# Sequence changes in an antibody Fv modelled against an acyl carrier protein

The target was an acyl carrier protein from Candidatus Firestonebacteria, possibly a single domain of the full protein. The binder was a 227-residue antibody Fv. Every structure and every statement about binding here came from computation, and nothing was measured.

Target sequence: MMIDDLKTVISQTVDMKGKVIKPEIRFVEDLGADYLDMVEVEMAVEDKFNIEILSDKNIVNIKTVADLIKIIKEKKDIQEALV

Starting Fv: VH: DVQLKQSGSSLVQPSQSLSVTCTVSGFSLTLYGVHWVRQSPGKGLEWLGVIWSDGSTAYNAAFISRLSITKDNSKSQVFFKMNSLQARDTAIYYCARDLYDSSYSGLLEYWGQGTSVTVSS VL: DIQVTQTPSSLSASLGGKVTITCKTSQDVDEFLAWYQHKPGKGPRLLIHYAYYLQPGIPSRFSGSGSGRDYSFSISNLEPEDIATYYCLQFASSPTFGGGTKLEIK

Computed backbone of the complex, before any changes:
């Protein structure tokens, strides 16, 4: 499941503050993530899912876990449509 | 407290237009999208469209030719207009806020009370 | 255009019992599926988002499961206030509701 894979990626890059990863979790407000933490999360997601986030100028305001879930879904749907 | 309050019930003649106003409180229209959904006897719940925080819209393809969603951020109001109503459009119409403070579609948490619309035969 | 088939269309069950409702989608929705409760005179109430996650204030006797194209929703220990119509919603693309399940308690 996508959110299970995300739990692994996020827990390896950001201090969870004892929280369970849920779609509504906010990286800054709930986890205390700073700019560098967000870059590291995005890089880890890119590597895990073989997608591009950091270089995609149309991707803005990654605030929550749900934002990442939606981005991954959209990127994977595009890849599947090209097969 | 998040609230969405809708204009009251309407009786509409065939081929005329429906207008419903959704007045929101407890959040800003500059931060959240507002969706419209209807419930009809024949189809249950049916998503109609959305106006996003930035003012852009998306519509259900079946309704796009006769549906318009606009808003006034300063008045905290969203305006739903649907043209060319027929008997099949008799339904309860709802406005609803998106769950997250993001450009996320379709996940609706806070709903208005509904506006009952009857199209006379 | 993602088709959603919700079954059954109606259910009758006893207080304290358990019911299960299913939704099947025409394409993989990858857990982008929610469950709503709808009572007459009120707007729909979100119970479960992302197939599994209970909204704050929703009792743990409500649960969701599934993946891909096949999703289930269960209510255990049925109470009188559970009389309602239940809908699934896919939100992987333009949102599509299931046809609904009317729950009655005998």
């Amino acid at each position: 499941m996508m959110i299970d894979d995300l739990k692994t990626v996020i827990s390896q890059t950001v201090d969870m503050k004892g929280k369970v990863i849920k779609p509504e979790i906010r990286f800054v407000e709930d986890l205390g993530a700073d700019y560098l933490d967000m870059v590291e999360v995005e890089m880890a997601v890119e590597d895990k899912f073989n997608i591009e986030i950091l270089s995609d100028k149309n991707i803005v305001n990654i605030k929550t876990v749900a934002d990442l879930i939606k981005i991954i879904k959209e990127k994977k749907d595009i890849q599947e449509a090209l097969v | 407290d998040v609230q969405l309050k809708q204009s009251g019930s309407s009786l509409v003649q065939p081929s005329q237009s429906l207008s419903v106003t959704c007045t929101v409180s407890g959040f800003s229209l500059t931060l959240y999208g507002v969706h419209w959904v209807r419930q009809s006897p024949g189809k249950g719940l049916e998503w109609l469209g959305v106006i996003w925080s930035d003012g852009s819209t998306a519509y259900n393809a079946a309704f796009i030719s006769r549906l318009s969603i606009t808003k006034d951020n300063s008045k905290s109001q969203v305006f739903f207009k649907m043209n060319s109503l027929q008997a099949r459009d008799t339904a309860i119409y709802y406005c609803a806020r998106d769950l997250y403070d993001s450009s996320y579609s379709g996940l609706l948490e806070y709903w208005g009370q509904g506006t009952s619309v009857t199209v006379s035969s | 255009d993602i088709q959603v088939t919700q079954t059954p269309s109606s259910l009758s069950a006893s207080l304290g019992g358990k019911v299960t409702i299913t939704c099947k989608t025409s394409q993989d929705v990858d857990e982008f599926l929610a469950w709503y409760q709808h009572k007459p005179g009120k707007g729909p109430r979100l119970l479960i988002h992302y197939a599994y996650y209970l909204q704050p204030g929703i009792p743990s006797r409500f649960s969701g499961s599934g993946s891909g194209r096949d999703y289930s929703f269960s209510i255990s220990n049925l109470e009188p206030e559970d009389i309602a119509t239940y809908y699934c919603l896919q939100f992987a693309s333009s949102p599509t509701f299931g046809g609904g399940t009317k729950l009655e308690i005998k």

Residues were numbered sequentially along each chain, not by an antibody convention. The site spanned the target's N-terminus (M1, M2, I3 and K7), a loop from I21 to E24, and a helical face bearing A66, I69, K70 and K73.

In the starting model, heavy Y100 rested on target P23, E24 and A66, while its CDR-H3 neighbors reached target K63, D67 and K70. CDR-L1 faced target M1, I69, K70 and K73. The CDR-L2 tyrosines covered target M1, K22, P23 and I69, and light H49, in the framework, hydrogen-bonded to target E24. Each mutant was built on and compared with the parent sequence, meaning the best design up to that point.

## Heavy S102->R/Y104->S and light D28->F/Y50->A

Heavy S102->R/Y104->S together with light D28->F/Y50->A was disfavored by the calculation. In the parent, heavy S102 had hydrogen-bonded to target D67, and heavy Y104 had lain against target K70. Light D28 had made a backbone hydrogen bond to target K73, and light Y50 had covered target P23 and I69.

The mutant could not be placed reliably on the target. Losing the surface of both tyrosine rings was a plausible cause, but no single change could be blamed. The starting sequence remained the parent.

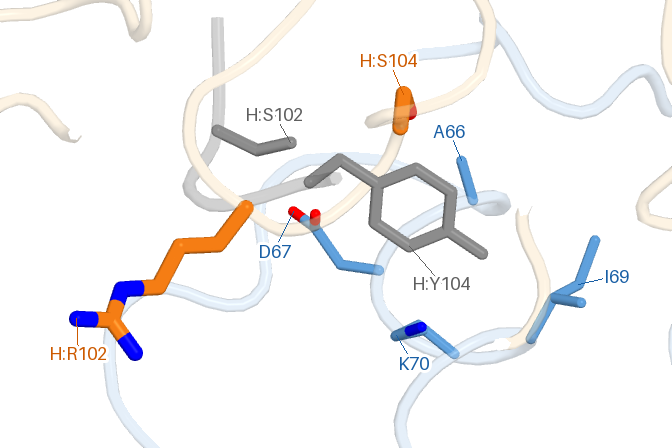
Heavy Y104->S/S102->R overlaid on the parent's pose near target A66, D67, I69 and K70, with old side chains in gray, new ones in orange and target residues in blue. Each close-up shows one of several predicted models, with close polar atoms joined by dashes; only those that persist from model to model count as bonds in the text.

## Light E31->P

Predicted binding was stronger with light E31->P, in CDR-L1. The glutamate had rested on target M1, whereas the proline lay against target I69. Proline is compact and nonpolar and restricts the backbone, which may have suited this hydrophobic spot.

Nearby contacts rearranged. The salt bridge to target K73 passed from light D30 to light D28, and light D30 made a backbone hydrogen bond to that lysine instead. Light Y50 traded target I69 for E24, and heavy Y100 lost target A66. This mutant became the parent sequence.

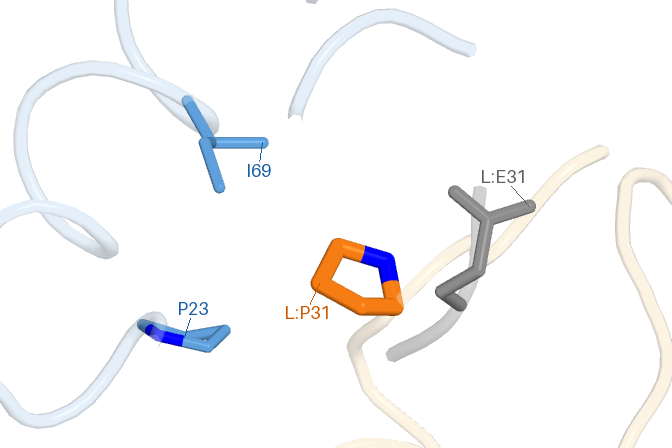
Light E31->P beside target P23 and I69, with the earlier binder superimposed on the new pose.

## Heavy D98->N/L99->K/Y100->F and light F32->I

The calculation strongly favored heavy D98->N/L99->K/Y100->F combined with light F32->I. Heavy positions 98 and 99, in CDR-H3, had no consistent target contact before or after. Heavy Y100 had been resting only on target E24, but the phenylalanine covered P23, E24 and A66. In CDR-L1, light F32 had spread over target A66, I69, K70 and K73, while the smaller isoleucine kept to I69 and K73.

The pose shifted. Light P31 reached target M2, and light D30 exchanged its bond to target K73 for a hydrogen bond to the M2 backbone. Light D28 returned from a salt bridge to a backbone hydrogen bond with target K73, and light Y50 left target E24. Removing a hydroxyl and trimming a bulky side chain may have let the Fv seat better, though this mutant could not apportion the credit. All four changes were carried forward.

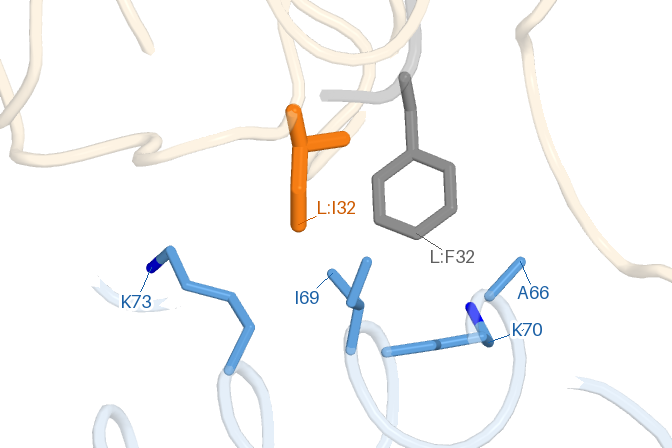
Light F32->I with target A66, I69, K70 and K73.

## Light Y52->D

Light Y52->D, in CDR-L2, was expected to hurt considerably. The tyrosine had covered target M1 and I3, but the aspartate only grazed M1. A short, charged side chain is a poor partner for methionine and isoleucine, so the loss of nonpolar packing was the likely cause. Light D28 regained a salt bridge to target K73, which did not compensate. The parent kept its tyrosine.

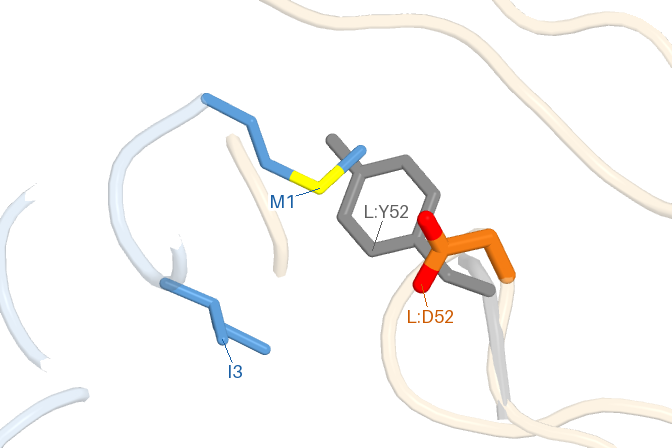
Light Y52->D next to target M1 and I3.

## Light D28->Y

With light D28->Y, in CDR-L1, predicted binding was weaker. The aspartate had formed a backbone hydrogen bond to target K73, and the tyrosine was left only marginally in contact with that lysine. A backbone bond needs no particular side chain, but the acid may have helped hold the loop near the positive charge. The change was dropped.

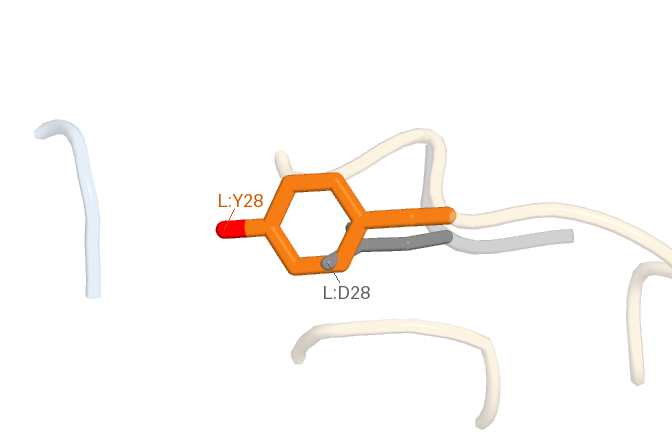
Light D28->Y, with no target residue near enough to be drawn.

## Light Y53->D

Light Y53->D was heavily disfavored by the calculation. This CDR-L2 tyrosine had spanned target I3, K22 and P23, linking the N-terminus to the loop. With aspartate, no dependable pose emerged. An acid might seem a good match for target K22, but the result suggested that this position needed a broad packing surface more than a complementary charge. The parent sequence was unchanged.

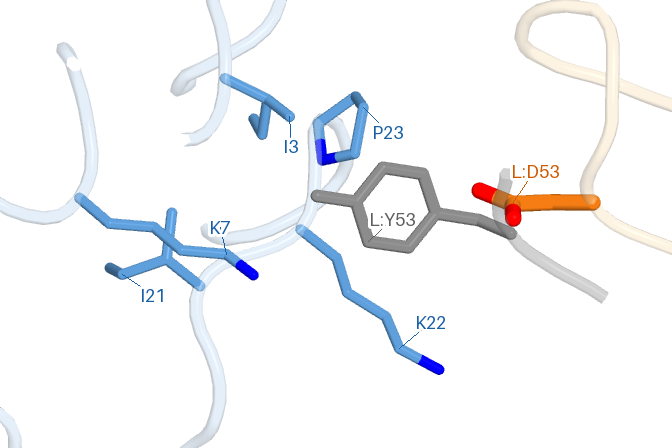
Light Y53->D among target I3, K7, I21, K22 and P23.

## Heavy Y104->P/S105->T

Heavy Y104->P/S105->T, in CDR-H3, was expected to help. By this stage heavy Y104 engaged target K70 through a backbone hydrogen bond, and the proline preserved it. Heavy S105 had made no stable contact, and the threonine merely brushed target K70.

These small differences did not explain the gain. Proline and the branched threonine may have stiffened the loop, but their effects were not separated. Both entered the parent sequence.

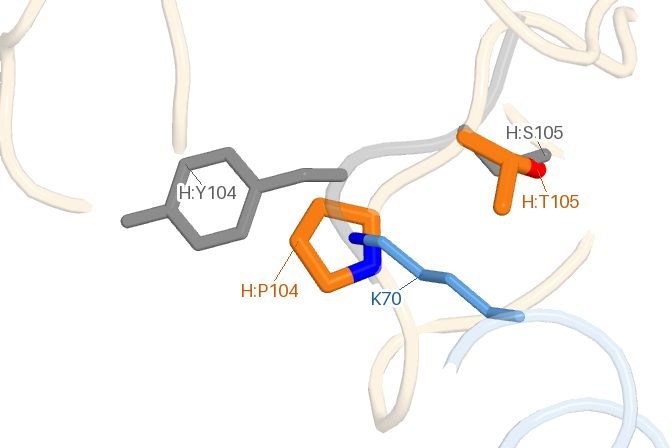
Heavy Y104->P/S105->T beside target K70.

## Heavy F100->Y

Predicted binding became much weaker with heavy F100->Y, a return to the starting residue. The phenylalanine had covered target P23, E24 and A66. The tyrosine kept only E24, and the pose moved.

The two residues differ by just a hydroxyl, which is costly to bury without a hydrogen-bond partner and probably kept the ring from settling between the target's loop and helix. This mutant isolated one of the four changes adopted together earlier and showed that it mattered in this background. Phenylalanine was retained.

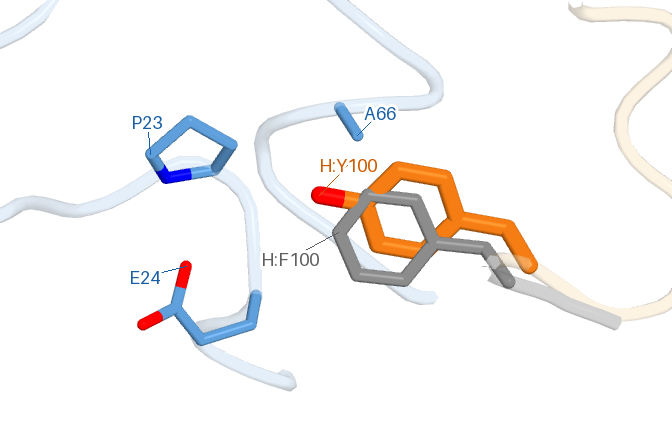
Heavy F100->Y with target P23, E24 and A66.

## Light D28->E/Y50->L

Light D28->E/Y50->L was expected to hurt badly. In the parent, light D28 made its backbone hydrogen bond to target K73, and light Y50, in CDR-L2, lay across target P23, A66 and I69. The mutant's placement was too uncertain to read new contacts from.

Glutamate preserved the charge and leucine the hydrophobic character, so side-chain length or shape may have mattered at one or both positions. Neither change was kept.

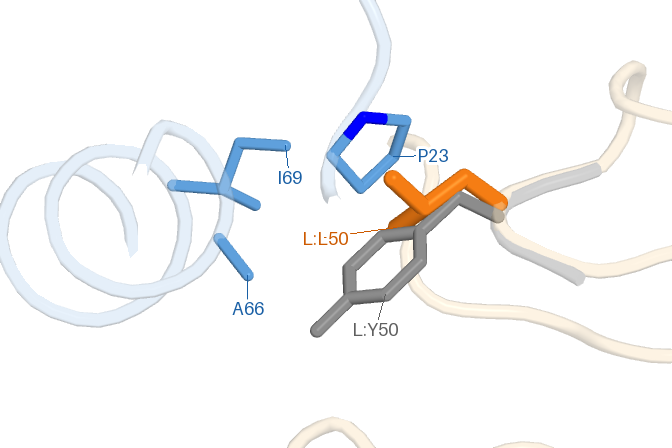
Light Y50->L superimposed on the parent's pose, with target P23, A66 and I69.

## Light P31->Y

The calculation went strongly against light P31->Y. The proline had fitted against target M2 and I69, and the tyrosine mutant had no well-defined pose. The larger ring may have crowded that space, and the loop also lost proline's restraint on its backbone. Light P31 stayed in the parent.

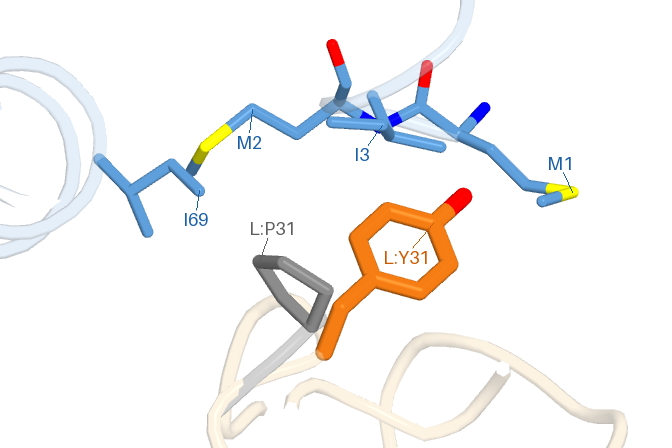
Light P31->Y overlaid on the parent's pose, near target M1, M2, I3 and I69.

## Light Y50->Q

For light Y50->Q, predicted binding was far weaker. The tyrosine's packing partners, target P23, A66 and I69, were all nonpolar, and a flexible amide had little to offer them. No trustworthy pose was found. Because the change was made alone, it gave direct evidence that light position 50 mattered, probably through its ring. The mutant was set aside.

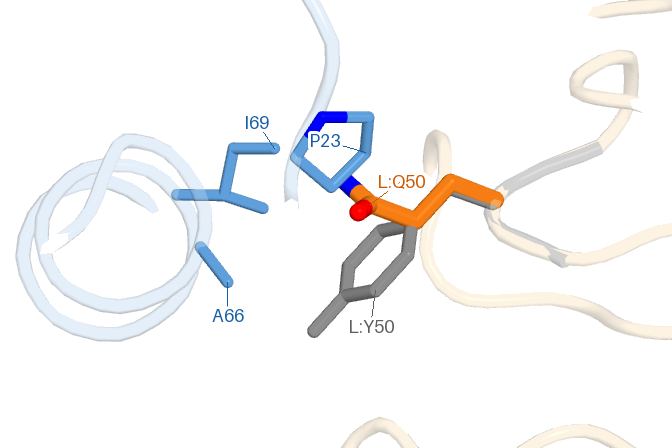
Light Y50->Q placed on the parent's pose beside target P23, A66 and I69.

## Light P31->V/Y50->M

Light P31->V/Y50->M was sharply disfavored by the calculation. Light P31 had contacted target M2 and I69, and light Y50 had contacted target P23, A66 and I69, so both residues bordering I69 changed at once. The resulting complex could not be modelled with confidence.

Valine and methionine are both nonpolar, which suggested that hydrophobicity alone was insufficient at one or both positions. The parent sequence stood.

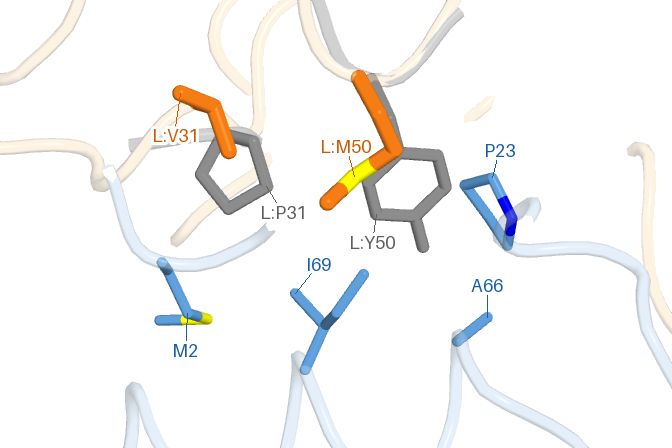
Light P31->V/Y50->M laid over the parent's pose, with target M2, P23, A66 and I69.

## Heavy D101->E/P104->E

Heavy D101->E/P104->E, in CDR-H3, was favored by the calculation. Heavy D101 no longer had its initial salt bridge to target K63, and the glutamate likewise made no lasting contact. Heavy E104 kept the backbone hydrogen bond to target K70, just as tyrosine and proline had. Light A92, in CDR-L3, newly packed against target K73.

Extra negative charge near a lysine-rich helix may have helped, although no new salt bridge appeared and neither change was tested alone. The result also showed that proline was not required at heavy position 104. This mutant became the parent sequence.

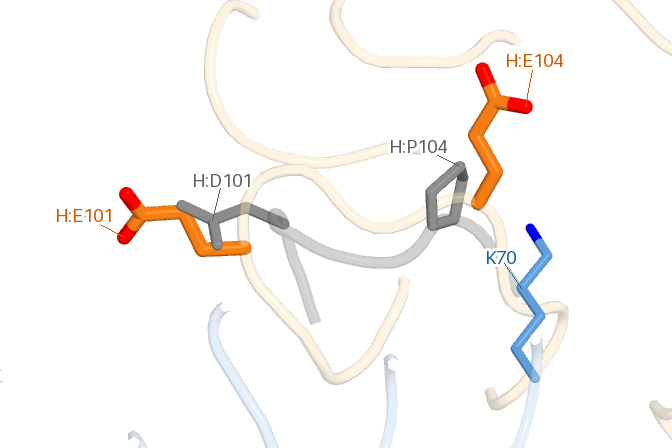
Heavy P104->E/D101->E near target K70.

## Light S94->L

Light S94->L left predicted binding essentially unchanged. Neither serine nor leucine at this CDR-L3 position made a persistent contact, so the added nonpolar surface apparently had nothing to pack against. Heavy T105 settled onto target K70 without a clear benefit. The parent kept its serine.

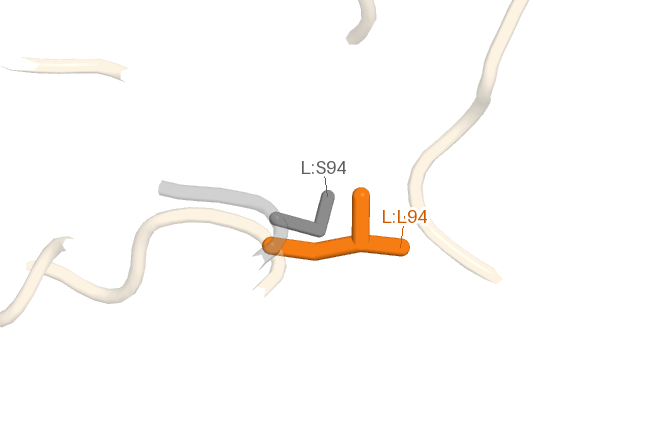
Light S94->L, with no target residue within drawing range.

## Light V29->I/P31->D

Light V29->I/P31->D, in CDR-L1, was expected to hurt substantially. Valine and isoleucine at light position 29 both only skimmed target K73. The aspartate at light position 31 gave up proline's packing on target M2 and I69 and scarcely reached M1.

Light D30 lost its hydrogen bond to the target M2 backbone, instead packing on M2 and K73 and forming a salt bridge with K73. Light Y52 lost target I3, and light A92 lost target K73. The new ion pair apparently could not offset this disruption, and both changes were discarded.

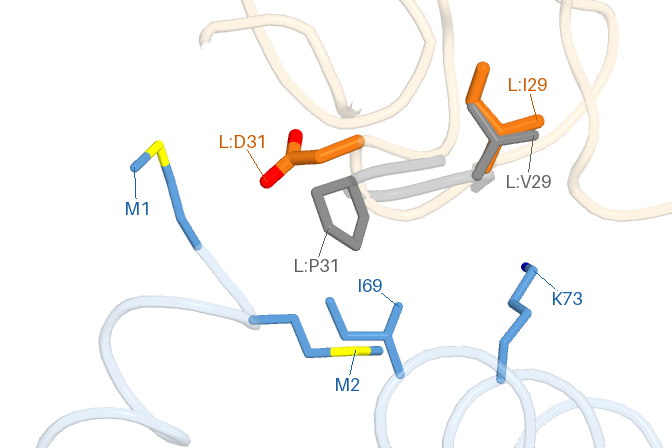
Light V29->I/P31->D with target M1, M2, I69 and K73.

## Light P31->D

Predicted binding was weaker with light P31->D alone. The aspartate hydrogen-bonded to the backbone of target M1 and lay against I3, in place of proline's contacts with M2 and I69. Light D30 packed on target K73 and formed salt bridges with K73 and K76, but again lost the M2 backbone. Light Y52 again lost target I3, and light A92 lost target K73.

The penalty was smaller than with light V29->I included, suggesting that the isoleucine had added to the cost. As with glutamate in the starting sequence, an acid here seemed a poorer fit than a compact ring against target I69. The change was not adopted.

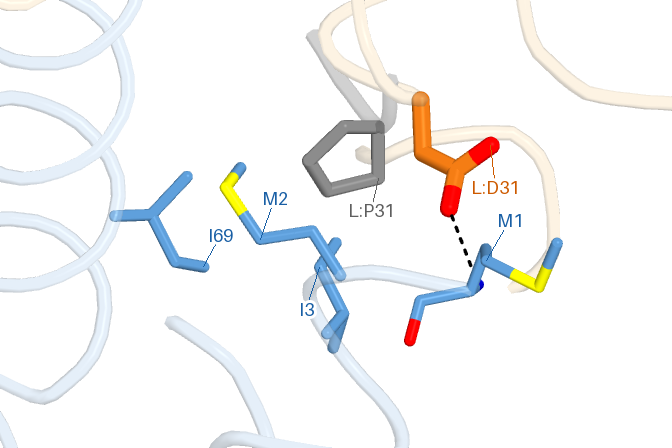
Light P31->D alongside target M1, M2, I3 and I69.

## The best design and what the target wanted

The best design carried heavy D98->N/L99->K/Y100->F/D101->E/Y104->E/S105->T and light E31->P/F32->I. Its predicted binding was much stronger than that of the starting Fv, and its interface was modelled with confidence.

Final Fv: VH: DVQLKQSGSSLVQPSQSLSVTCTVSGFSLTLYGVHWVRQSPGKGLEWLGVIWSDGSTAYNAAFISRLSITKDNSKSQVFFKMNSLQARDTAIYYCARNKFESSETGLLEYWGQGTSVTVSS VL: DIQVTQTPSSLSASLGGKVTITCKTSQDVDPILAWYQHKPGKGPRLLIHYAYYLQPGIPSRFSGSGSGRDYSFSISNLEPEDIATYYCLQFASSPTFGGGTKLEIK

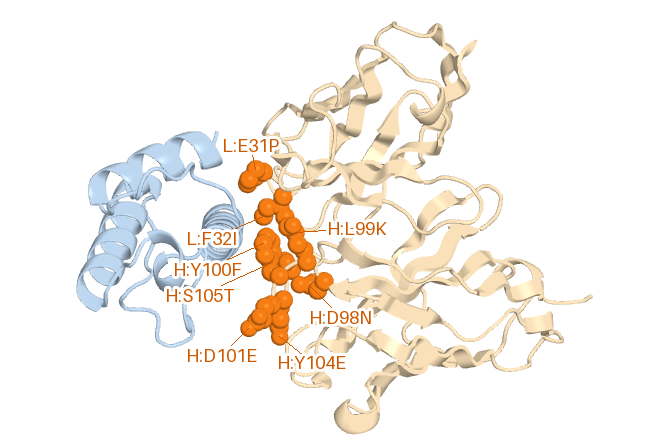
The whole final complex, with the target in pale blue, the binder in pale orange and side chains that differ from the start as orange spheres.

The predictions favored close, largely nonpolar packing over the target's N-terminus, loop and helix. Heavy position 100 did better with phenylalanine than tyrosine against target P23, E24 and A66. Light position 31 preferred proline against target M2 and I69. Tyrosines were favored at light 50 over target P23, A66 and I69, at light 52 over M1 and I3, and at light 53 over I3, K22 and P23. Light I32 and A92 added packing on the helix, though neither was tested alone.

Polar contacts surrounded this core. Light D28, preferred over tyrosine, and heavy E104 made backbone hydrogen bonds to target K73 and K70, respectively, and the heavy position accepted quite different side chains. Light D30 bonded to the target M2 backbone, and light H49 to target E24.

The calculation argued against a hydroxyl at heavy 100, a bulky or acidic residue at light 31, and polar or charged replacements for the CDR-L2 tyrosines. Although the site was rich in lysine, salt bridges gained at the expense of the nonpolar packing were not expected to help.